An antibody Fv against a DUF1858 domain-containing protein

The starting design was an Fv modelled on the surface of a DUF1858 domain-containing protein.

Target: MLIDITKNVYELVKDNPKLKRDLIEMGFEPLANEKMLHTVGRMVSPKKGAKQIGISVETLVRKLEDLGYEVKGHE

Starting design: VH: QVQLQQSGPRLVRPSQTLSLTCAISGDSIGASLFAYSWIRQSPSRGLEWLGRTYPLVPGVNDYAVSVKSRITVNPDTSRNQFTLQLNSVTPEDTALYYCARGDALGGSSGFNYWGQGTLVTVSS VL: QSALTQPASVSGSPGQSITISCTGTSSNIGRYDHVTWYQQHPDKAPKVLLYYISTRPSGVSSRFSGSKSGNTASLTISGLQAEDQADYHCSSRDRRLGLVFGGGTKLTVL

Predicted structure:
Amino acid sequence: MLIDITKNVYELVKDNPKLKRDLIEMGFEPLANEKMLHTVGRMVSPKKGAKQIGISVETLVRKLEDLGYEVKGHE
Amino acid sequence: QVQLQQSGPRLVRPSQTLSLTCAISGDSIGASLFAYSWIRQSPSRGLEWLGRTYPLVPGVNDYAVSVKSRITVNPDTSRNQFTLQLNSVTPEDTALYYCARGDALGGSSGFNYWGQGTLVTVSS
Amino acid sequence: QSALTQPASVSGSPGQSITISCTGTSSNIGRYDHVTWYQQHPDKAPKVLLYYISTRPSGVSSRFSGSKSGNTASLTISGLQAEDQADYHCSSRDRRLGLVFGGGTKLTVL
């Protein structure tokens, strides 16, 4: 499944519950709350959020690829 | 520069409500992507996270299981501050109380800004 | 009882390296990578040294490094200096308890 990590998290996960769970386990735990997802999740992408959870964009991409995702937007 | 300034009483009687205020300068607490927490420290228990609020998203709070039945954390964006209320206190609630700010997405990644601390004694 | 176990004290000489351990369980350190280390000098609030196991905030010396293996996280301080004498705390996400801390470690520089 192709994931554009420059898109906001809400748009990426609204129809993809597996991706939502994977991002939460990776460190995006506040977005498990629906109010947070509909507000903060529209304001942040996985690419921008990686710094806040303490990982590089390269590490974010590798973790997503290890989970079976195809990733774009990291260049 | 962001600073967190705490205020509130230093002595509270058992069974009363402990109330503390944390005022933020240098930034608006309604700004996106921040969480505001209360943390306390005592010699016997060390550091304990008590709870947090997300001022951008009113009504969203997380509380530690140990105090969940007694705690309320409220933002007040008009005064640029947030509060702690801890009900039905006992001497076990005696501690140095801190307010702190962290990134909203990194709620478990640590707190980069702390208040000066308020030592609260619960005693008759 | 702290949810995470740290040694109560550690000592070292200037220039040495020391390691402080933080041992949890499969519900916290063994499950999540949300591990944070704090330094606390007397009468001061804690300061983040590392988060997400090993990431240094801006302004934190590269002498501080972190790692995790199984249920144990480690803080290593290389090139020990007198100003490193402080209390050190670890914290982790916990599946049931939310955010938990260790009991703290007093580092003495001799």

All structures and outcomes here were computational predictions, untested by experiment. H: and L: mark heavy- and light-chain residues, numbered sequentially along each chain; target residues have no prefix.

CDR-H2 lay against N33, K35, M36, T39 and M43, while H:L105 of CDR-H3 sat among F28, L31, V40, V44 and Q52. Light-chain tyrosines covered I53 to I55, and salt bridges joined L:D33 to K63 and L:R93 to E29. Each mutant was built on and compared with the template, the best design so far. Edits were carried forward only where stated.

1. H:G107→I replaced a CDR-H3 glycine that had no stable target contact. Taken on its own, the edit appeared to favor predicted binding, and this mutant became the template. The isoleucine rested on P30, probably adding hydrophobic burial, and L:R93 gained a hydrogen bond to the E25 backbone.

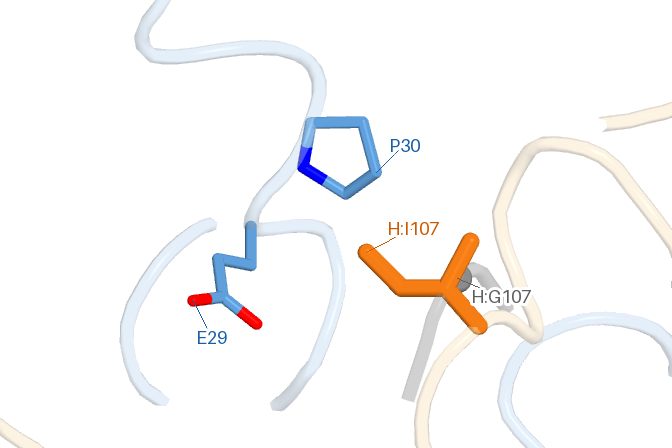
H:G107→I near E29 and P30, with the old side chain gray, the new one orange and target residues blue. The close-ups each come from a single predicted structure, whose polar contacts are dashed; the text follows the consensus of the predictions, so the two can differ.

2. H:I107→R/H:S108→K/L:R93→H changed the P30 contact, a serine grazing E29, and the CDR-L3 arginine that held E29 and the I24 and E25 backbone. Predicted engagement of the target waned sharply. H:R107 paired with E29 and H:K108 met Q52, but L:H93 hardly reached E29. The new salt bridge apparently could not replace the original contacts.

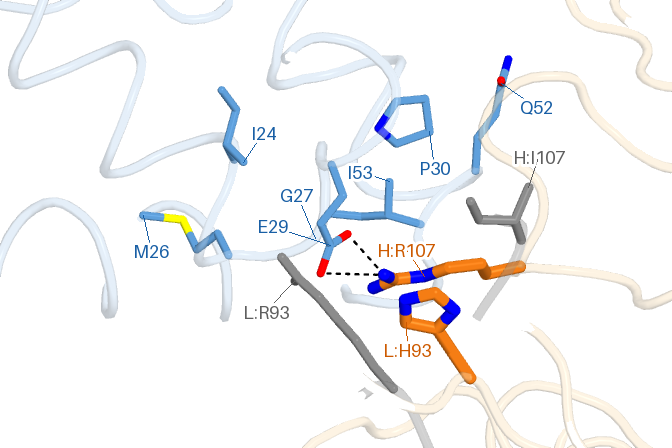
L:R93→H and H:I107→R near I24, E29, P30 and Q52.

3. H:L33→I/H:G106→Q altered a CDR-H1 leucine lying on V40 and M43 and a CDR-H3 glycine skimming Q52. Under these edits, the interface was expected to become weaker. H:Q106 leaned on Q52, but H:I33 kept only M43, so its earlier branching may have fitted this patch less well.

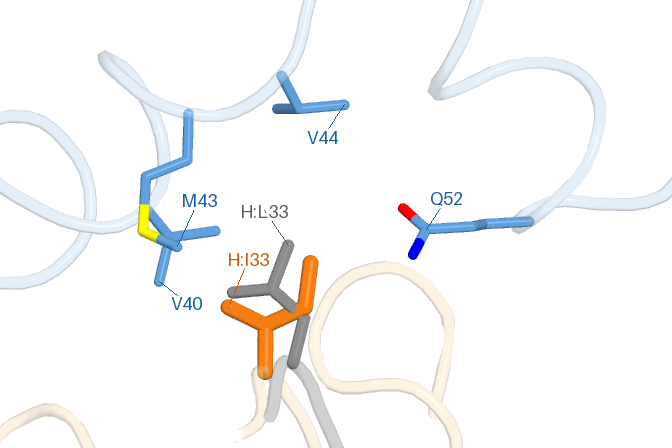
H:L33→I near V40, M43, V44 and Q52.

4. L:H34→Y/L:R93→Y replaced a CDR-L1 histidine hydrogen-bonded to the M26 backbone and the arginine at E29. Together, the edits appeared binding-neutral in the prediction. L:Y34 hydrogen-bonded to the I24 and G27 backbone and L:Y93 to E29, plausibly offsetting the lost salt bridge.

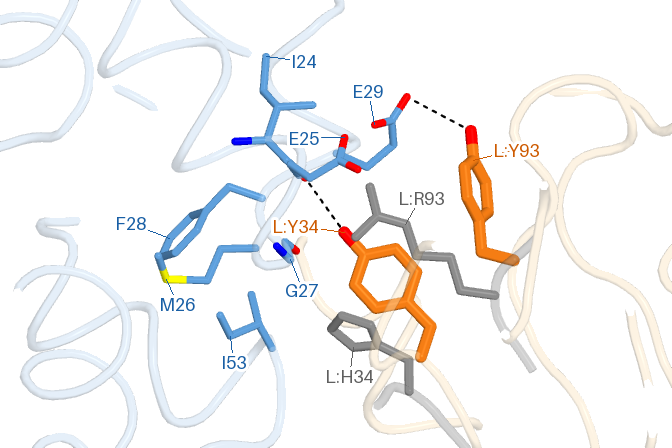
L:H34→Y and L:R93→Y near I24, M26, G27 and E29.

5. H:F34→Y/L:R96→I changed CDR-H1 and CDR-L3 residues that made no lasting target contact. Modelled engagement intensified, and both edits entered the template. Neither new residue made a lasting contact either, so the contacts left the gain unexplained.

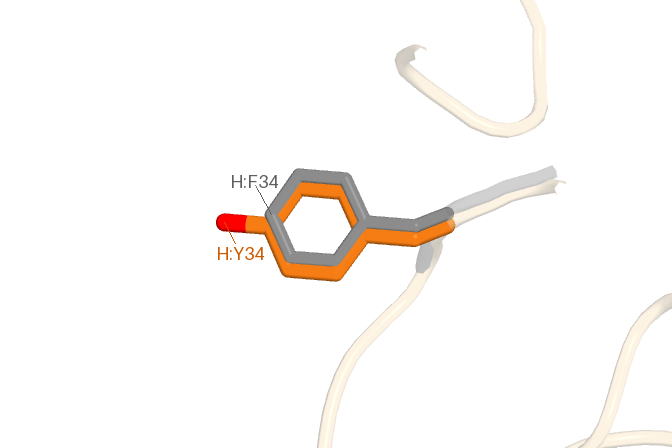
H:F34→Y, with no target residue near enough to draw.

6. H:S108→G/L:R93→W/L:L97→S replaced the serine now hydrogen-bonded to E29, the arginine paired with it, and a CDR-L3 leucine off the interface. The interface was predicted to become much weaker. Of the new residues only L:W93 met the target, stacking against E29, and H:S109 lost its bond to the I53 backbone. Depriving E29 of polar partners may have contributed.

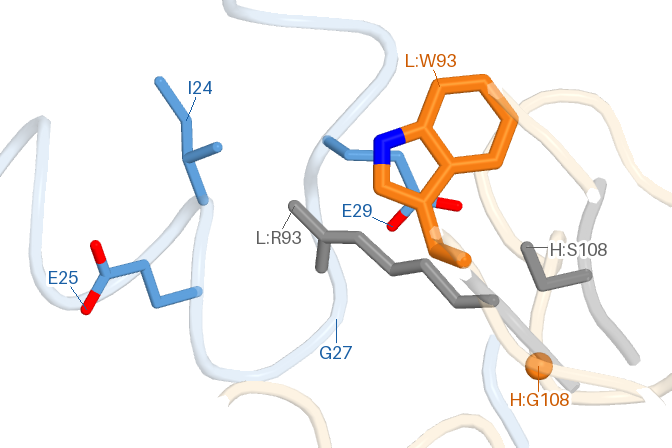
L:R93→W and H:S108→G near I24, E25, G27 and E29.

7. H:D103→N/L:R93→Y changed a CDR-H3 aspartate resting on Q52 and the arginine at E29. As a pair, they appeared to leave predicted binding about level. L:Y93 merely lay against E29, but H:N103, H:L33 and H:A104 gained hydrogen bonds with Q52, perhaps balancing bonds lost at E29 and I53.

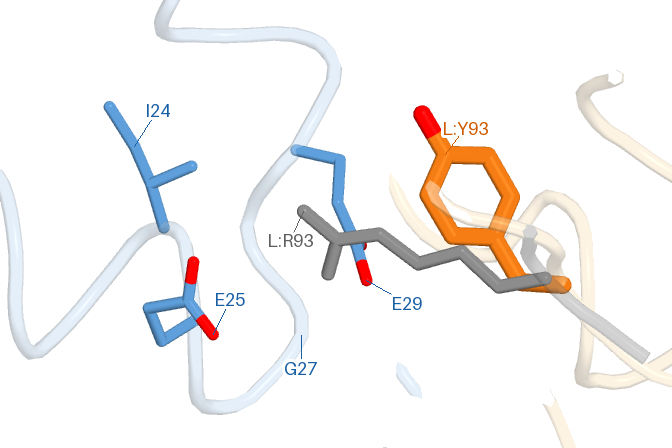
L:R93→Y near I24, E25, G27 and E29.

8. H:Y54→F removed the hydroxyl from a CDR-H2 tyrosine lying on M36. Computed engagement waned. The ring stayed on M36, but H:I107 lost E29 and P30, and H:S108 lost its bond to E29. The hydroxyl may have indirectly supported the placement of CDR-H3.

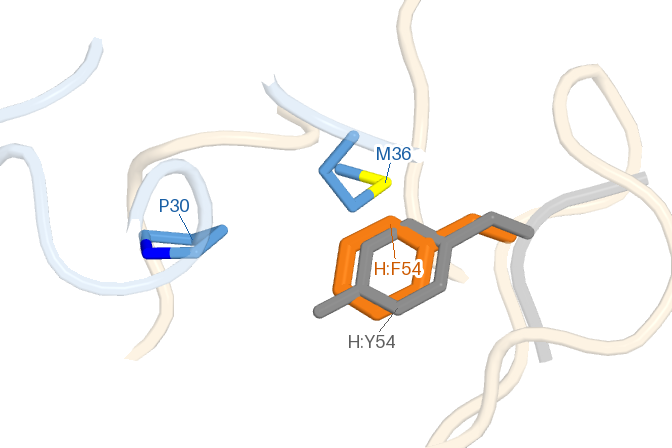
H:Y54→F near P30 and M36.

9. H:Y54→S/H:L105→F/L:D33→G altered the M36 contact, the leucine among F28, P30, L31, V44 and Q52, and the K63 salt bridge. The interface was expected to become far weaker. The mutant could not be placed reliably on the target, so no contacts were available to explain this.

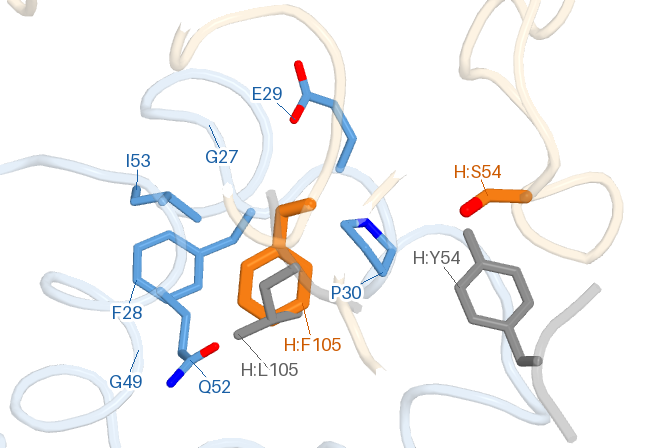
H:L105→F and H:Y54→S near F28, P30, Q52 and I53.

10. L:R93→S shortened the arginine that bonded to E29 and the I24 and E25 backbone. Alone, the edit appeared to disfavor predicted binding. Serine only brushed E29, which also lost its bond from H:S108. Since tyrosine had been tolerated alongside other edits, reach and hydrogen bonding may have mattered as well as charge.

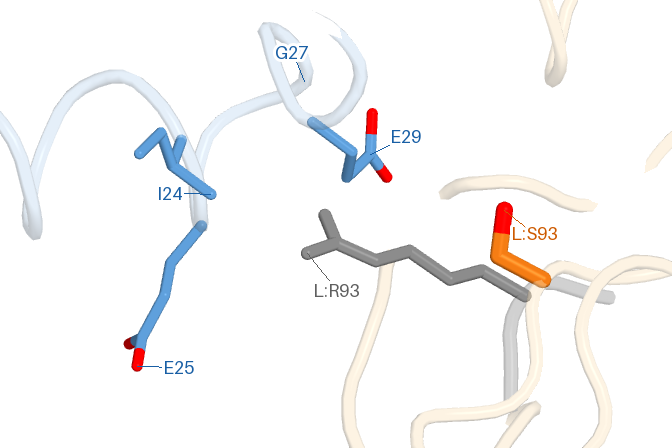
L:R93→S near I24, E25, G27 and E29.

11. H:S108→K/L:H34→V replaced the serine bonded to E29 and the histidine now lying on G27. Predicted engagement fell steeply. The binder shifted, with H:K108 on Q52, L:V34 on G54, and H:L105 off F28 and L31. Lysine may have been too bulky here, though it was never tried alone.

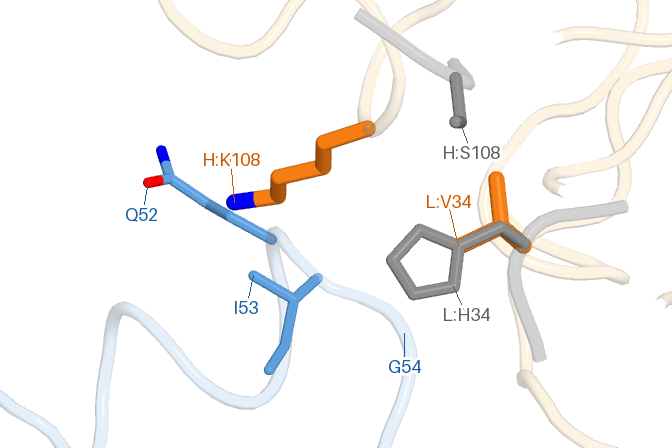
L:H34→V and H:S108→K near Q52, I53 and G54, with the old binder superposed on the new pose.

12. H:G102→T/H:D103→S/H:S108→A changed a CDR-H3 glycine without stable contacts, the aspartate on Q52 and the serine at E29. The interface was predicted to become stronger, and this mutant became the template. H:S103 hydrogen-bonded to Q52, H:A108 settled against I53 and I55, and H:T102 stayed off the target. The H:L33 and H:I107 backbones bonded to Q52 and E29 respectively, while H:L105 left F28, P30 and L31. Small side chains at H:103 and H:108 possibly let the loop reseat.

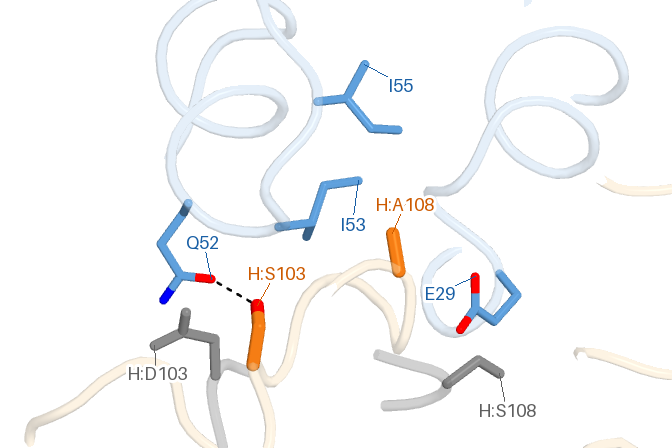
H:D103→S and H:S108→A near E29, Q52, I53 and I55.

13. L:Y51→T replaced a framework tyrosine covering G54. By itself, the edit appeared to strongly disfavor predicted binding. Threonine lost that contact, and bonding around Q52 rearranged, although H:R52 gained a salt bridge to E29. A broad ring probably suited the exposed backbone at this glycine.

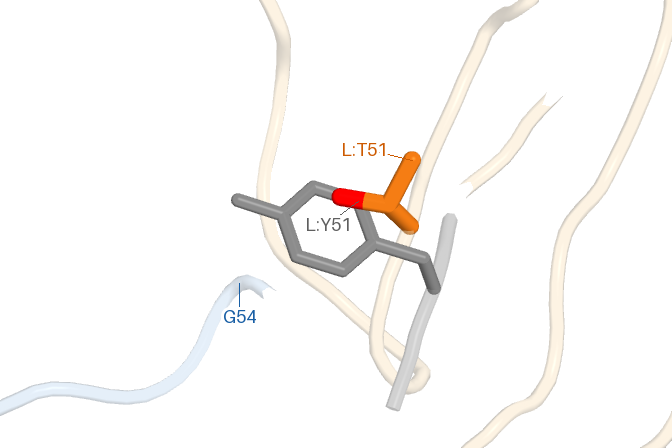
L:Y51→T near G54.

14. H:A104→Y/H:L105→V/H:G106→I changed the leucine on V40, V44 and Q52 and its small neighbors, which only skimmed the target. Modelled engagement dropped greatly. H:Y104 met Q52 and H:I106 met F28, but H:V105 scarcely reached Q52, which lost its bonds from H:L33 and H:S103. A shorter residue between bulky flanks likely fitted poorly.

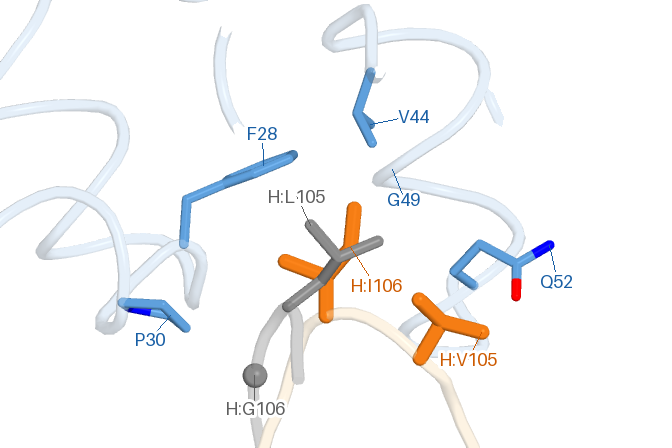
H:L105→V and H:G106→I near F28, V44 and Q52, with the old binder superposed on the new pose.

15. H:S109→N/L:R31→Y/L:Y51→A altered a CDR-H3 serine bonded backbone to backbone with I53, a CDR-L1 arginine paired with E25, and the ring on G54. The interface was expected to become much weaker. H:N109 lay against I53, L:Y31 hydrogen-bonded to E25, and L:A51 only grazed G54. Given mutant 13, losing the ring probably contributed.

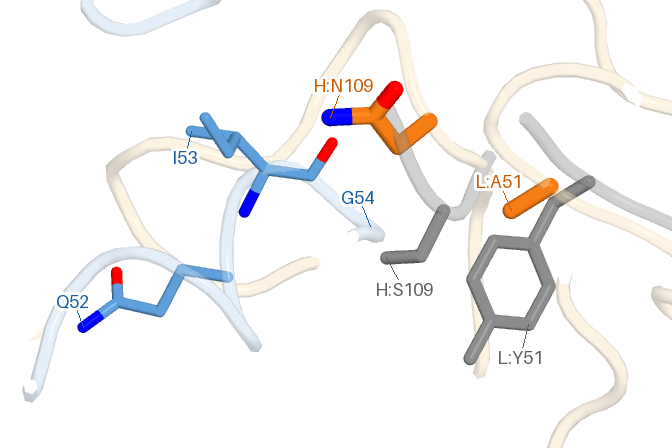
H:S109→N and L:Y51→A near Q52, I53 and G54.

16. H:A104→L/H:I107→G replaced an alanine in slight contact with P30, M36 and Q52 and the isoleucine whose backbone bonded to E29. Together, they appeared to heavily disfavor predicted binding. H:L104 reached M36 and V40, but H:L33 lost V40, M43 and Q52, and H:G107 held no contact. The leucine may have displaced H:L33, compounding the reversal of mutant 1.

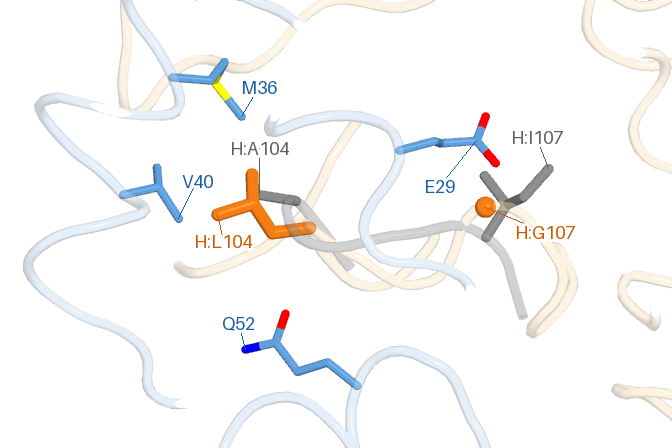
H:A104→L and H:I107→G near E29, M36, V40 and Q52.

17. L:Y32→P/L:D33→R changed a CDR-L1 tyrosine brushing E25 and the aspartate paired with K63. Computed engagement waned severely. The binder moved, L:R33 bonded to the I53 backbone, and heavy-chain contacts with E29, P30 and Q52 were lost. Repulsion from K63 or a loop distorted by proline could have been responsible.

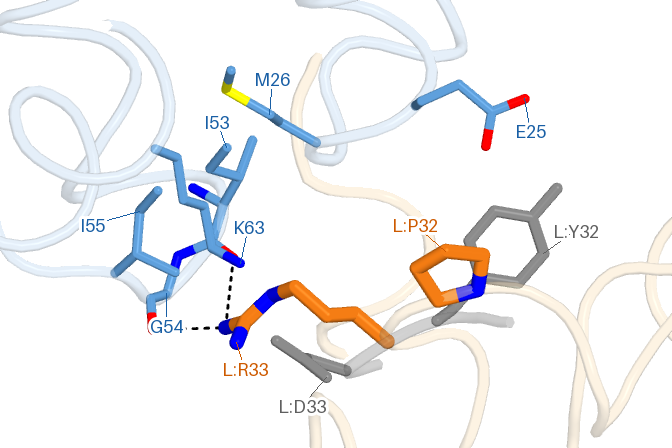
L:D33→R and L:Y32→P near E25, I53 and K63.

Mutant 12 was the best design overall, with a confidently modelled interface and far better predicted binding than the start. It carried H:F34→Y/H:G102→T/H:D103→S/H:G107→I/H:S108→A/L:R96→I.

Final design: VH: QVQLQQSGPRLVRPSQTLSLTCAISGDSIGASLYAYSWIRQSPSRGLEWLGRTYPLVPGVNDYAVSVKSRITVNPDTSRNQFTLQLNSVTPEDTALYYCARTSALGIASGFNYWGQGTLVTVSS VL: QSALTQPASVSGSPGQSITISCTGTSSNIGRYDHVTWYQQHPDKAPKVLLYYISTRPSGVSSRFSGSKSGNTASLTISGLQAEDQADYHCSSRDRILGLVFGGGTKLTVL

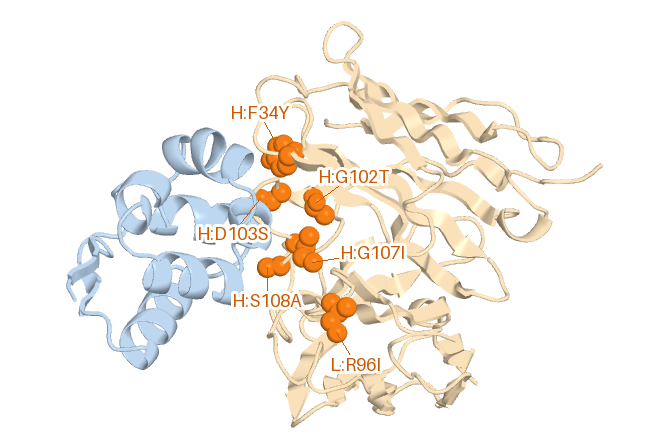
The final complex, with the target pale blue, the binder pale orange and side chains that differ from the start as orange spheres.

The predictions favored hydrophobic cover of the target, combined with polar partners for E29 and Q52. Single edits supported isoleucine at H:107 beside E29 and P30, tyrosine at H:54 on M36, tyrosine at L:51 over G54, and arginine at L:93 reaching E29 and the nearby backbone. Tyrosine at L:93 broke even in combination with other edits.

Combined edits pointed, less certainly, to leucines at H:33 and H:105 against V40, M43 and V44, small residues at H:103 and H:108 beside Q52, I53 and I55, and an acid at L:33 facing K63. The predictions disfavored removing the L:51 ring or the H:54 hydroxyl and shortening L:93 to serine. They also went against combinations that added bulk at H:104 or H:106, or positive charge at H:108 or L:33.